# Substitutions in a minibinder against BtuD

The target was the archaeal cobalamin import ATP-binding protein BtuD.

Target sequence: MKIDVMNLVHNYSTYKVLKDVSFSVDSGEVVSLLGPNGCGKSTTIKIISSLFKPVSGKIKIDGRSIDEIDPVDRAKLIGYVPQYFTYSSYTTVLETVLIGRTPYMSWSVSEEDLAAVDYALRSMNISDLAERQINELSGGQRQRVFIARAIAQKPVFYLFDEPTSSLDLRHQIDTLTTMRDIIHRDNSGMIVALHDLNLALRYTDKVLILSNGEVYDFGKPEDVLTPKAIFDVYGVNAEIIENEKGRFVLAYE

Starting binder sequence: ENILVKEMRELLKNANDENVSSALIQTERLFEQVVDSGSSEETIEEAEKIFRELIKLFFELRGQ

The two are predicted to dock like this:
Amino acid sequence: MKIDVMNLVHNYSTYKVLKDVSFSVDSGEVVSLLGPNGCGKSTTIKIISSLFKPVSGKIKIDGRSIDEIDPVDRAKLIGYVPQYFTYSSYTTVLETVLIGRTPYMSWSVSEEDLAAVDYALRSMNISDLAERQINELSGGQRQRVFIARAIAQKPVFYLFDEPTSSLDLRHQIDTLTTMRDIIHRDNSGMIVALHDLNLALRYTDKVLILSNGEVYDFGKPEDVLTPKAIFDVYGVNAEIIENEKGRFVLAYE
Amino acid sequence: ENILVKEMRELLKNANDENVSSALIQTERLFEQVVDSGSSEETIEEAEKIFRELIKLFFELRGQ
């Protein structure tokens, strides 16, 4: 299954955030969105998630415009994990994850719904928190809960808006590797907004570099994350270092 | 009153056992827009209350 993002244009008030953004994502692959703050990463994810309607452009899933897909059916294809987790303070972990089953429920909670929730809780290693309220959790635990909610939704594509920004290094790596394993197991796809060039280089299959609302480059990390690209987009010098563990970006003044 | 919050209130008011899943999906989208638009803390808290009410209703209608 494939998402085609075609010529997106979007404004916040008078500011043109996206000027002409095009790219594609296949199921089975992880695509990272990179670029400086304000370059359009979050806006792009929110448009694909149907949270925002773009000024112009189209998003198609296997040739069907997302505007032509009923919202309930669209929620079976795309799972959005927001950057902010400020609601549902008194809802339990179990209830929060069960909300991911909304597209499949009609009259009552089924055994299939409970099985999907159990799978999601186990995948994120939070089964022991099931009866806790969201407000009783750490920021890292809350994030695991909202990822589990998306897993319970069983989408074909996951959309993550900076899922690692509030995490320490260990949890950043754990989150990305856990999601990559789930993507591989389920043959789903992922679009993830990242800040860290090295996380993108090591844990994603393709990189989309955004600069000033435009696509700077799109392709394999080793082809796209070059010293020239990093200088042009971020204004910093960089060296690419390679060893047995892979390639690394060393940024410097 | 914030237009997004007004829409959320209408979704909650009109929610029933036939439409509550769609209402919940739409209400979450509106709530994310309220948060993303830089709304006041008071407006976000109001939106959160409506969203919690709809979540509660969703489980009541589906928990039978």
């Amino acid at each position: 299954m494939k998402i085609d993002v075609m010529n997106l244009v979007h404004n916040y008030s008078t500011y043109k955030v996206l000027k002409d953004v095009s790219f594609s994502v296949d199921s089975g692959e992880v695509v990272s969105l990179l670029g400086p703050n304000g370059c359009g990463k979050s806006t792009t994810i929110k448009i694909i998630s149907s949270l925002f309607k773009p000024v112009s452009g189209k998003i198609k899933i296997d040739g069907r415009s997302i505007d032509e897909i009923d919202p309930v059916d669209r929620a079976k294809l795309i799972g959005y994990v927001p950057q902010y987790f400020t609601y549902s303070s008194y809802t339990t972990v179990l209830e929060t994850v069960l909300i991911g089953r909304t597209p499949y429920m009609s009259w009552s909670v089924s055994e299939e719904d409970l099985a999907a929730v159990d799978y999601a809780l186990r995948s994120m290693n939070i089964s022991d928190l099931a009866e806790r309220q969201i407000n009783e959790l750490s920021g890292g635990q809350r994030q695991r809960v909202f990822i589990a909610r998306a897993i319970a939704q069983k989408p074909v594509f996951y959309l993550f808006d900076e899922p690692t920004s509030s995490l320490d290094l260990r949890h950043q790596i754990d989150t990305l590797t856990t999601m990559r394993d789930i993507i591989h197991r389920d043959n789903s796809g992922m679009i993830v907004a990242l800040h860290d060039l090295n996380l993108a280089l090591r844990y994603t299959d393709k990189v989309l570099i955004l600069s000033n609302g435009e696509v700077y480059d799109f392709g394999k990390p080793e082809d796209v994350l070059t010293p020239k690209a990093i200088f042009d987009v971020y204004g910093v010098n960089a060296e690419i270092i390679e060893n047995e563990k892979g390639r690394f970006v060393l940024a410097y003044e | 009153e914030n237009i997004l919050v007004k829409e959320m209130r209408e979704l909650l008011k009109n929610a029933n056992d036939e439409n509550v899943s769609s209402a919940l999906i739409q209400t979450e989208r509106l709530f994310e827009q309220v948060v993303d638009s830089g709304s006041s803390e008071e407006t976000i808290e109001e939106a959160e209350k409506i969203f919690r009410e709809l979540i509660k209703l969703f489980f009541e209608l589906r928990g039978q």

All structures and outcomes described here were predicted by computation, and none was measured in an experiment.

1. The substitution p.Ser21Asn greatly improved predicted binding over the starting design. Ser21, in the binder's second helix, had made a hydrogen bond to the backbone of target Thr102. Asn21 kept that bond, added one to the backbone of target Met105 and rested against Thr102. Its longer amide side chain probably reached backbone groups that the short hydroxyl could not span. This candidate became the current lead.

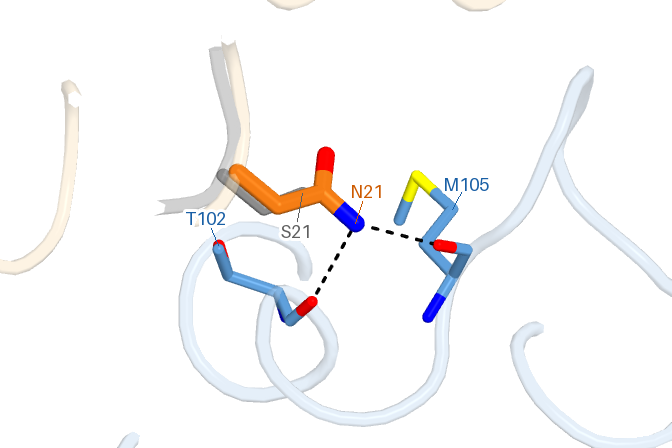
The p.Ser21Asn site with target Thr102 and Met105, showing the old side chain in gray, the new one in orange and target residues in blue. The close-ups each come from a single predicted structure, whose polar contacts are dashed; a bond that most other predictions lack is treated as absent in the text.

2. With p.Glu28Gln + p.Asp36Ser + p.Glu48Tyr, predicted binding fell far below that of the current lead. The binder's second helix lost two salt bridges, from Glu28 to target Arg149 and from Asp36 to target Lys46. In its third helix, Tyr48 kept the contact with target Tyr87 and formed hydrogen bonds to the target's Ser89 and Ser88 backbone. The lost charge pairs may have outweighed these gains, although no substitution was tested separately. None was kept.

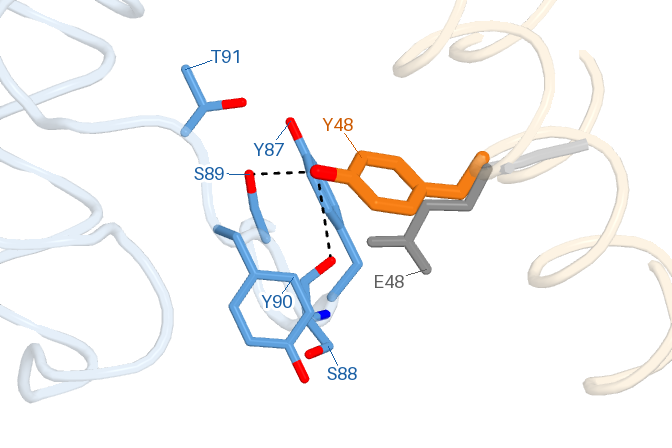
The p.Glu48Tyr site beside target Tyr87, Ser88 and Ser89.

3. Predicted binding was sharply reduced by p.Asn21Asp. The binder could no longer be placed reliably on the target, so there were no new contacts to compare. Aspartate resembles asparagine in shape, but it is negatively charged and lacks the amide hydrogen bond donor. It was therefore plausibly a poor partner for the backbone carbonyls of target Thr102 and Met105. The current lead kept Asn21.

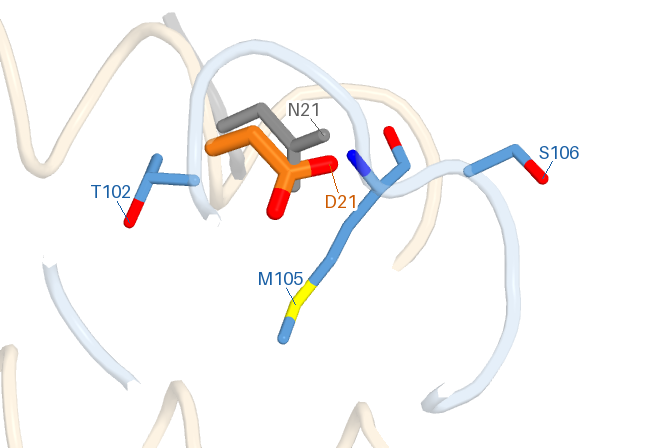
The p.Asn21Asp site with target Thr102, Met105 and Ser106.

4. The candidate carrying p.Phe58Asn showed a large reduction in predicted binding and was set aside. Phe58, in the binder's third helix, had lain against target Thr102 and Met105, while the asparagine variant gave no dependable model of the complex. A small polar side chain probably could not replace the broad nonpolar surface of the ring.

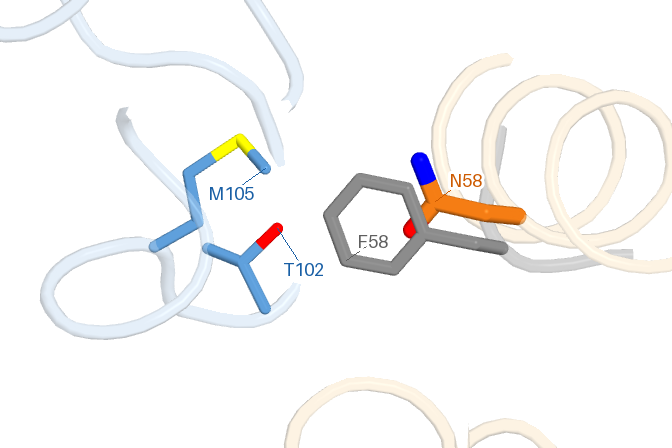
The p.Phe58Asn site with target Thr102 and Met105.

5. Together, p.Phe31Ile + p.Val35Lys + p.Phe59Tyr strongly reduced predicted binding. In the binder's second helix, Phe31 had leaned on target Tyr87, whereas Ile31 only grazed target Thr86. Binder Lys35 made new hydrogen bonds to the target's Thr86 and Tyr84 backbone. In the third helix, binder Tyr59 bonded to the backbone of target Glu95 but lost phenylalanine's contact with target Leu98. Trading nonpolar packing for polar bonds may have been costly, but the loss could not be assigned to one substitution, and all three were dropped.

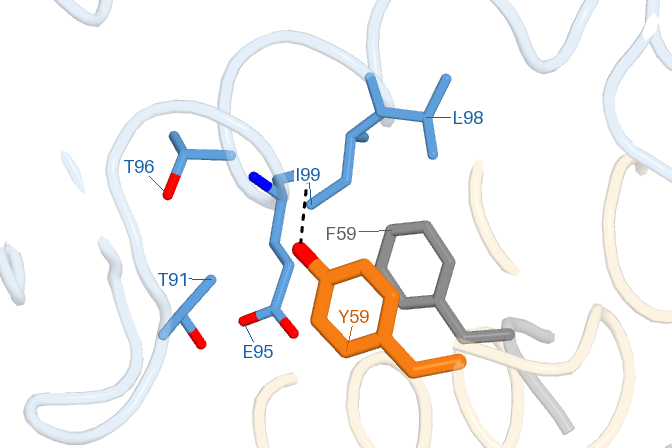
The p.Phe59Tyr site near target Glu95, Leu98 and Ile99.

6. Introducing p.Asp36Pro reduced predicted binding. Binder Asp36 had formed a salt bridge with target Lys46 and touched target Phe52. Proline still touched the lysine but lost both the charge pairing and the phenylalanine contact. Having no backbone amide hydrogen, it may also have disturbed the second helix. The aspartate stayed.

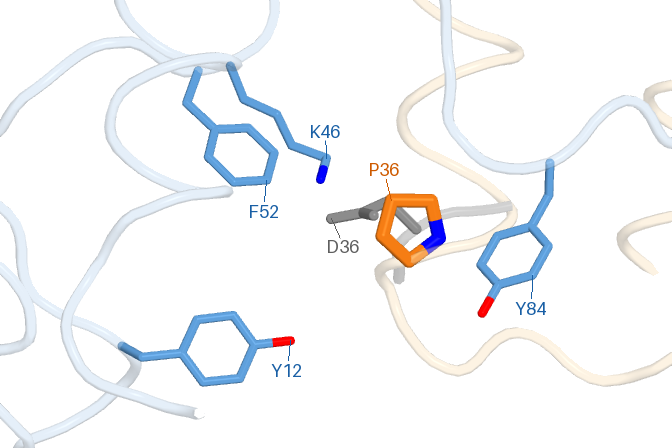
The p.Asp36Pro site with target Lys46 and Phe52.

7. A large reduction in predicted binding followed p.Ile25Val. In the binder's second helix, Ile25 had fitted against target Val72 and Thr102, whereas valine met target Pro71 and Thr102. Valine is only one carbon smaller, so the result suggested that reaching Val72 mattered, though this modest shift in contacts did not fully explain so large an effect. Isoleucine was retained.

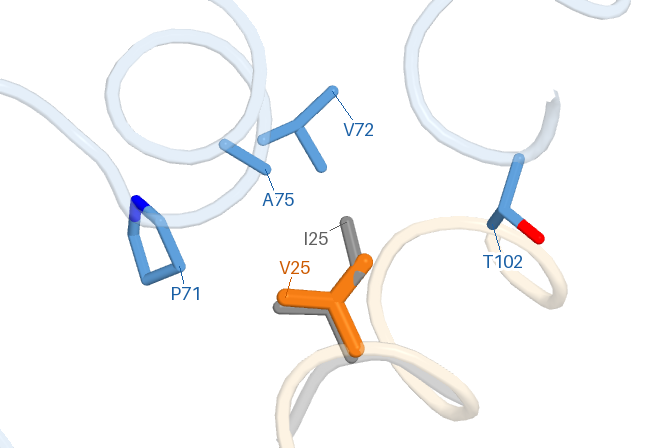
The p.Ile25Val site among target Pro71, Val72, Ala75 and Thr102.

8. Predicted binding improved with p.Glu32Met. In the current lead, Glu32 of the second helix had touched only target Leu51, while methionine also reached target Tyr80 and Pro82. A flexible, uncharged side chain probably suited this largely nonpolar patch better than a carboxylate, which is costly to remove from water. The candidate, carrying Asn21 and Met32, became the current lead.

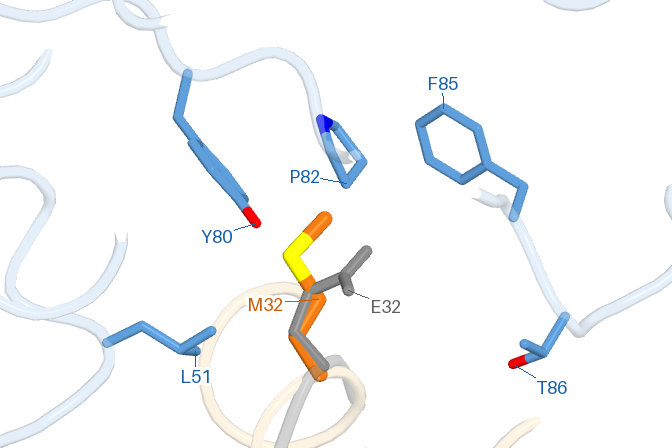
The p.Glu32Met site with target Leu51, Tyr80 and Pro82.

9. The combination p.Asp17Ile + p.Asn21His + p.Arg62Leu left predicted binding greatly reduced. Ile17, in a binder loop, touched target Trp107 as aspartate had. Binder His21 sat against target Val72 and Thr102 without asparagine's hydrogen bonds. In the third helix, binder Leu62 touched target Met105 and Ser108 but gave up arginine's contact with Trp107 and its bond to the target's Ser106 backbone. The missing bonds to the target backbone were a likely cause, though the effects could not be separated. The current lead stood.

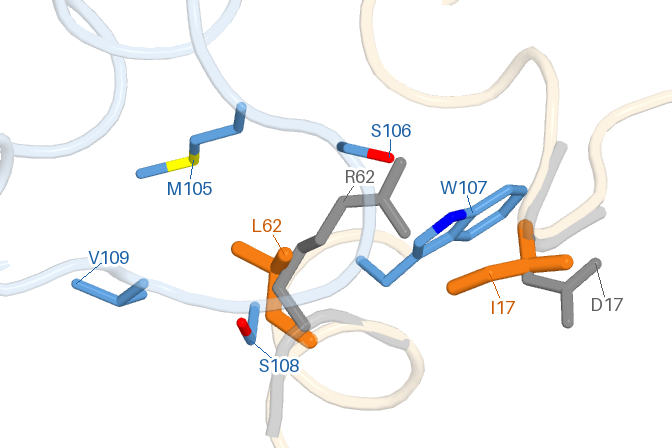
The p.Arg62Leu and p.Asp17Ile sites along target Met105 to Val109.

10. After p.Met32Gln, predicted binding was essentially unchanged. Binder Gln32 preserved the contacts with target Leu51, Tyr80 and Pro82, and added a contact with target Thr86 and a hydrogen bond to the target's Tyr84 backbone. Elsewhere, binder Glu48 gained hydrogen bonds to target Ser89, while binder Asp17 and Asp36 lost touch with target Trp107 and Phe52, respectively. Gains and losses may have balanced, with either long, neutral side chain suiting the site. The current lead kept Met32.

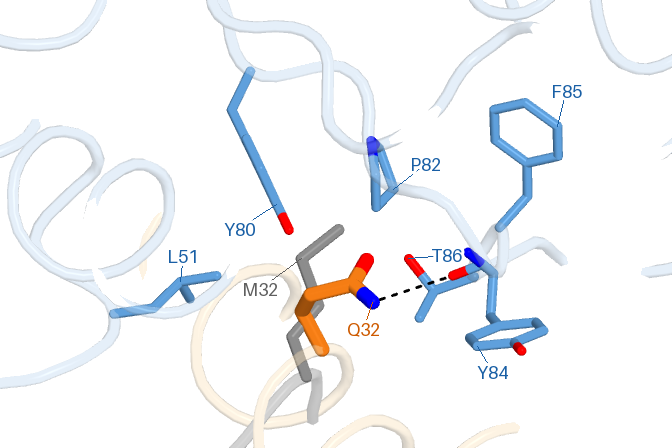
The p.Met32Gln site with target Leu51, Tyr80, Pro82, Tyr84 and Thr86.

11. Predicted binding dropped steeply with p.Asn21Ile + p.Glu48Val + p.Arg52Asn. Binder Ile21 lay against target Thr102 and Met105, but its side chain could not form hydrogen bonds. In the binder's third helix, Val48 lost glutamate's bond to the backbone of target Ser88, and both Val48 and Asn52 only brushed a loop that their predecessors had pressed against. The result again fitted a need for the amide at binder position 21 without isolating it. Nothing was carried forward.

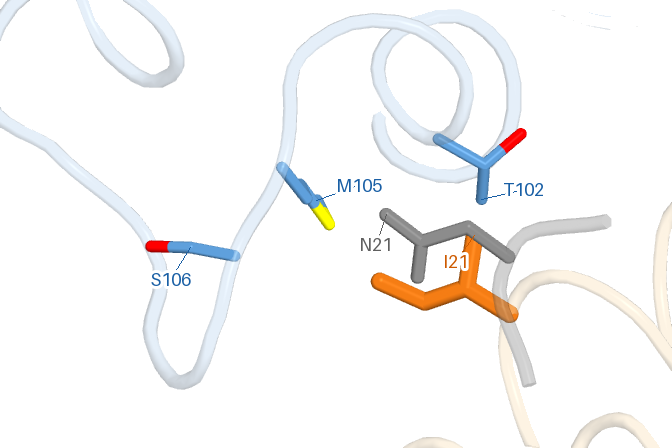
The p.Asn21Ile site with target Thr102, Met105 and Ser106.

12. Combining p.Met32Gln + p.Phe51Tyr + p.Arg52Thr improved predicted binding. Binder Gln32 again bonded to the backbone of target Tyr84, with the same shifts elsewhere as in candidate 10. In the binder's third helix, Tyr51 met target Tyr87 as phenylalanine had, and Thr52 added a hydrogen bond to target Ser88, which arginine had simply rested against. Because glutamine alone had made little difference, the gain probably involved one or both of the other substitutions, perhaps in concert with it. The threonine hydroxyl offered the most visible explanation but was never tested alone. All three entered the current lead.

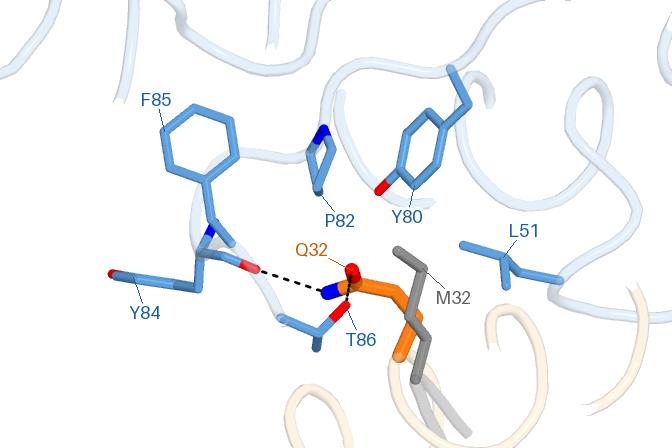
The p.Met32Gln site amid target Leu51, Tyr80, Pro82, Tyr84 and Thr86.

13. For p.Gln33Phe + p.Asp36Gln + p.Thr52Leu, predicted binding was reduced. Phe33, in the binder's second helix, covered target Leu51 and Phe52, where glutamine had made little contact. Binder Gln36 replaced the salt bridge with hydrogen bonds to target Lys46 and Tyr80, and binder Leu52 lost the bond to target Ser88. The added aromatic packing apparently did not make up for the lost charge pair and hydroxyl, though their individual shares remained unknown. The candidate was not adopted.

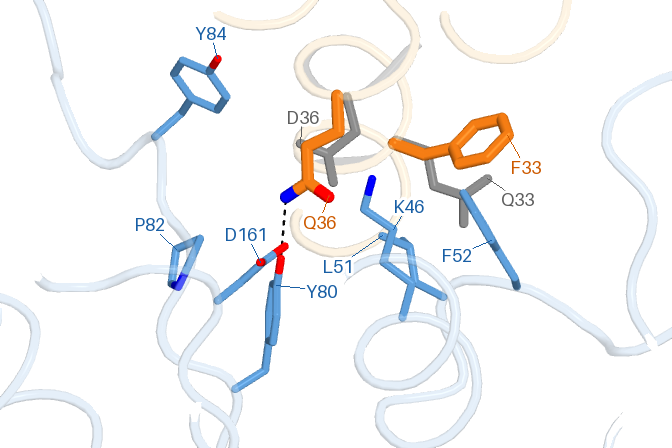
The p.Asp36Gln and p.Gln33Phe sites with target Lys46, Leu51, Phe52 and Tyr80.

14. The substitution p.Phe31Tyr left predicted binding about level with the current lead. Binder Phe31 had contacted target Thr86, and tyrosine kept that contact while also touching target Tyr87 and hydrogen bonding to its backbone. The new bond may only have repaid the cost of taking the hydroxyl out of water. Phenylalanine remained in place.

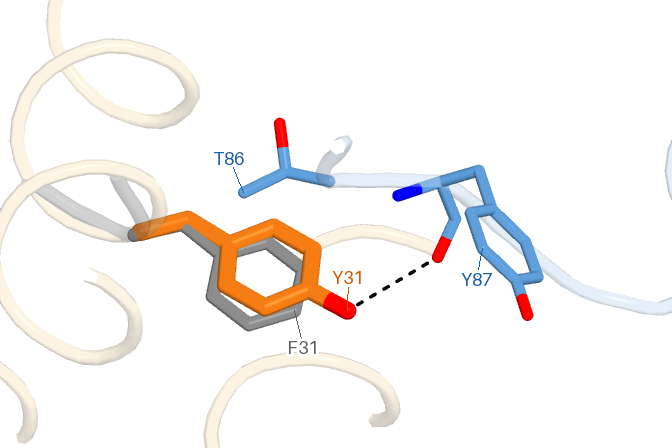
The p.Phe31Tyr site beside target Thr86 and Tyr87.

15. A reduction in predicted binding came with p.Leu24Lys. Leu24, in the binder's second helix, had scarcely reached target Ile99 and Thr102. Lysine lay against both and formed hydrogen bonds to Thr102 and the Ile99 backbone. Target Val109 meanwhile gained a backbone hydrogen bond with binder Arg62 and lost contact with binder Gln64. These contacts did not explain the decline, which may have reflected partial burial of a charge or poorer packing within the binder. Leucine was kept.

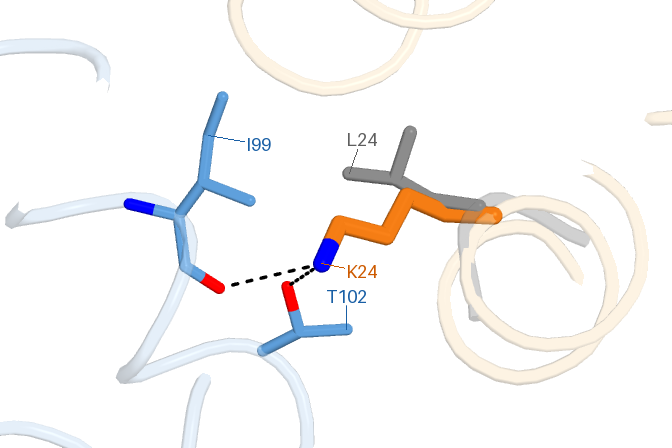
The p.Leu24Lys site with target Ile99 and Thr102.

16. With p.Phe31Met, predicted binding was reduced, and the current lead stayed as it was. Methionine still touched target Thr86, but binder Gln32 lost its own contact with that residue, and binder Glu48 lost its hydrogen bonds to target Ser89. Since tyrosine had been tolerated here, a rigid aromatic ring may have helped seat the neighboring side chains against this target loop.

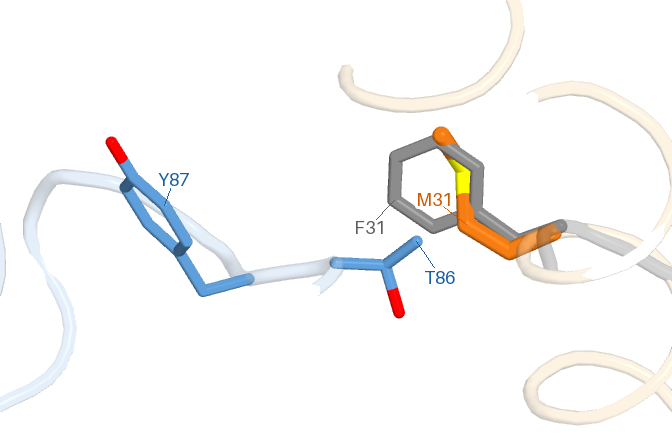
The p.Phe31Met site beside target Thr86 and Tyr87.

Candidate 12 was the best design overall, differing from the start by p.Ser21Asn + p.Glu32Gln + p.Phe51Tyr + p.Arg52Thr. Its predicted binding was greatly improved over the starting design, and its interface was modelled with confidence.

Final binder sequence: ENILVKEMRELLKNANDENVNSALIQTERLFQQVVDSGSSEETIEEAEKIYTELIKLFFELRGQ

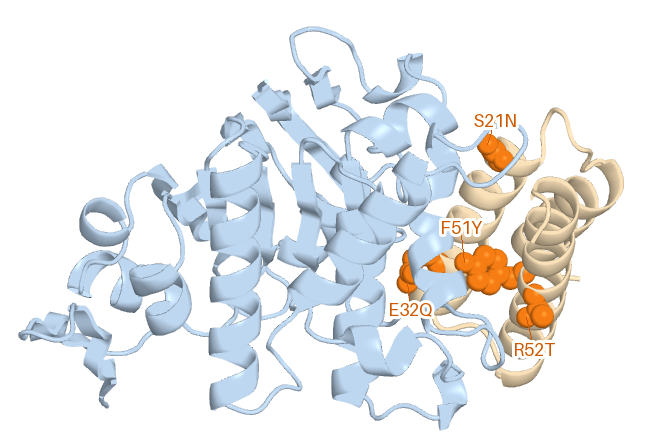
The whole final complex, with the target in pale blue, the binder in pale orange and the side chains that differ from the start as orange spheres.

Around target Thr102, the predictions favored a neutral amide at binder position 21 to bond with the target backbone, supported by the nonpolar bulk of binder Ile25 and Phe58. Against target Leu51, Tyr80 and Pro82, they favored a long, uncharged side chain at binder position 32, either methionine or glutamine. Along the target loop from Thr86 to Ser89, they favored an aromatic ring at binder position 31, along with binder Tyr51 and Thr52, whose benefit was seen only in combination.

The favored design also kept binder Glu28 and Asp36 paired with target Arg149 and Lys46, binder Glu48 bonded to target Ser89, binder Phe59 against target Leu98 and Ile99, and binder Arg62 along target Met105 to Trp107. The case for each was less direct, since these positions were changed only in groups or to proline. The predictions argued against aspartate at binder position 21, lysine at 24, smaller side chains at 25 and 58, loss of the ring at 31, and proline at 36. Added hydrogen bonds did not reliably improve predicted binding, particularly in candidates that also gave up salt bridges or aromatic packing.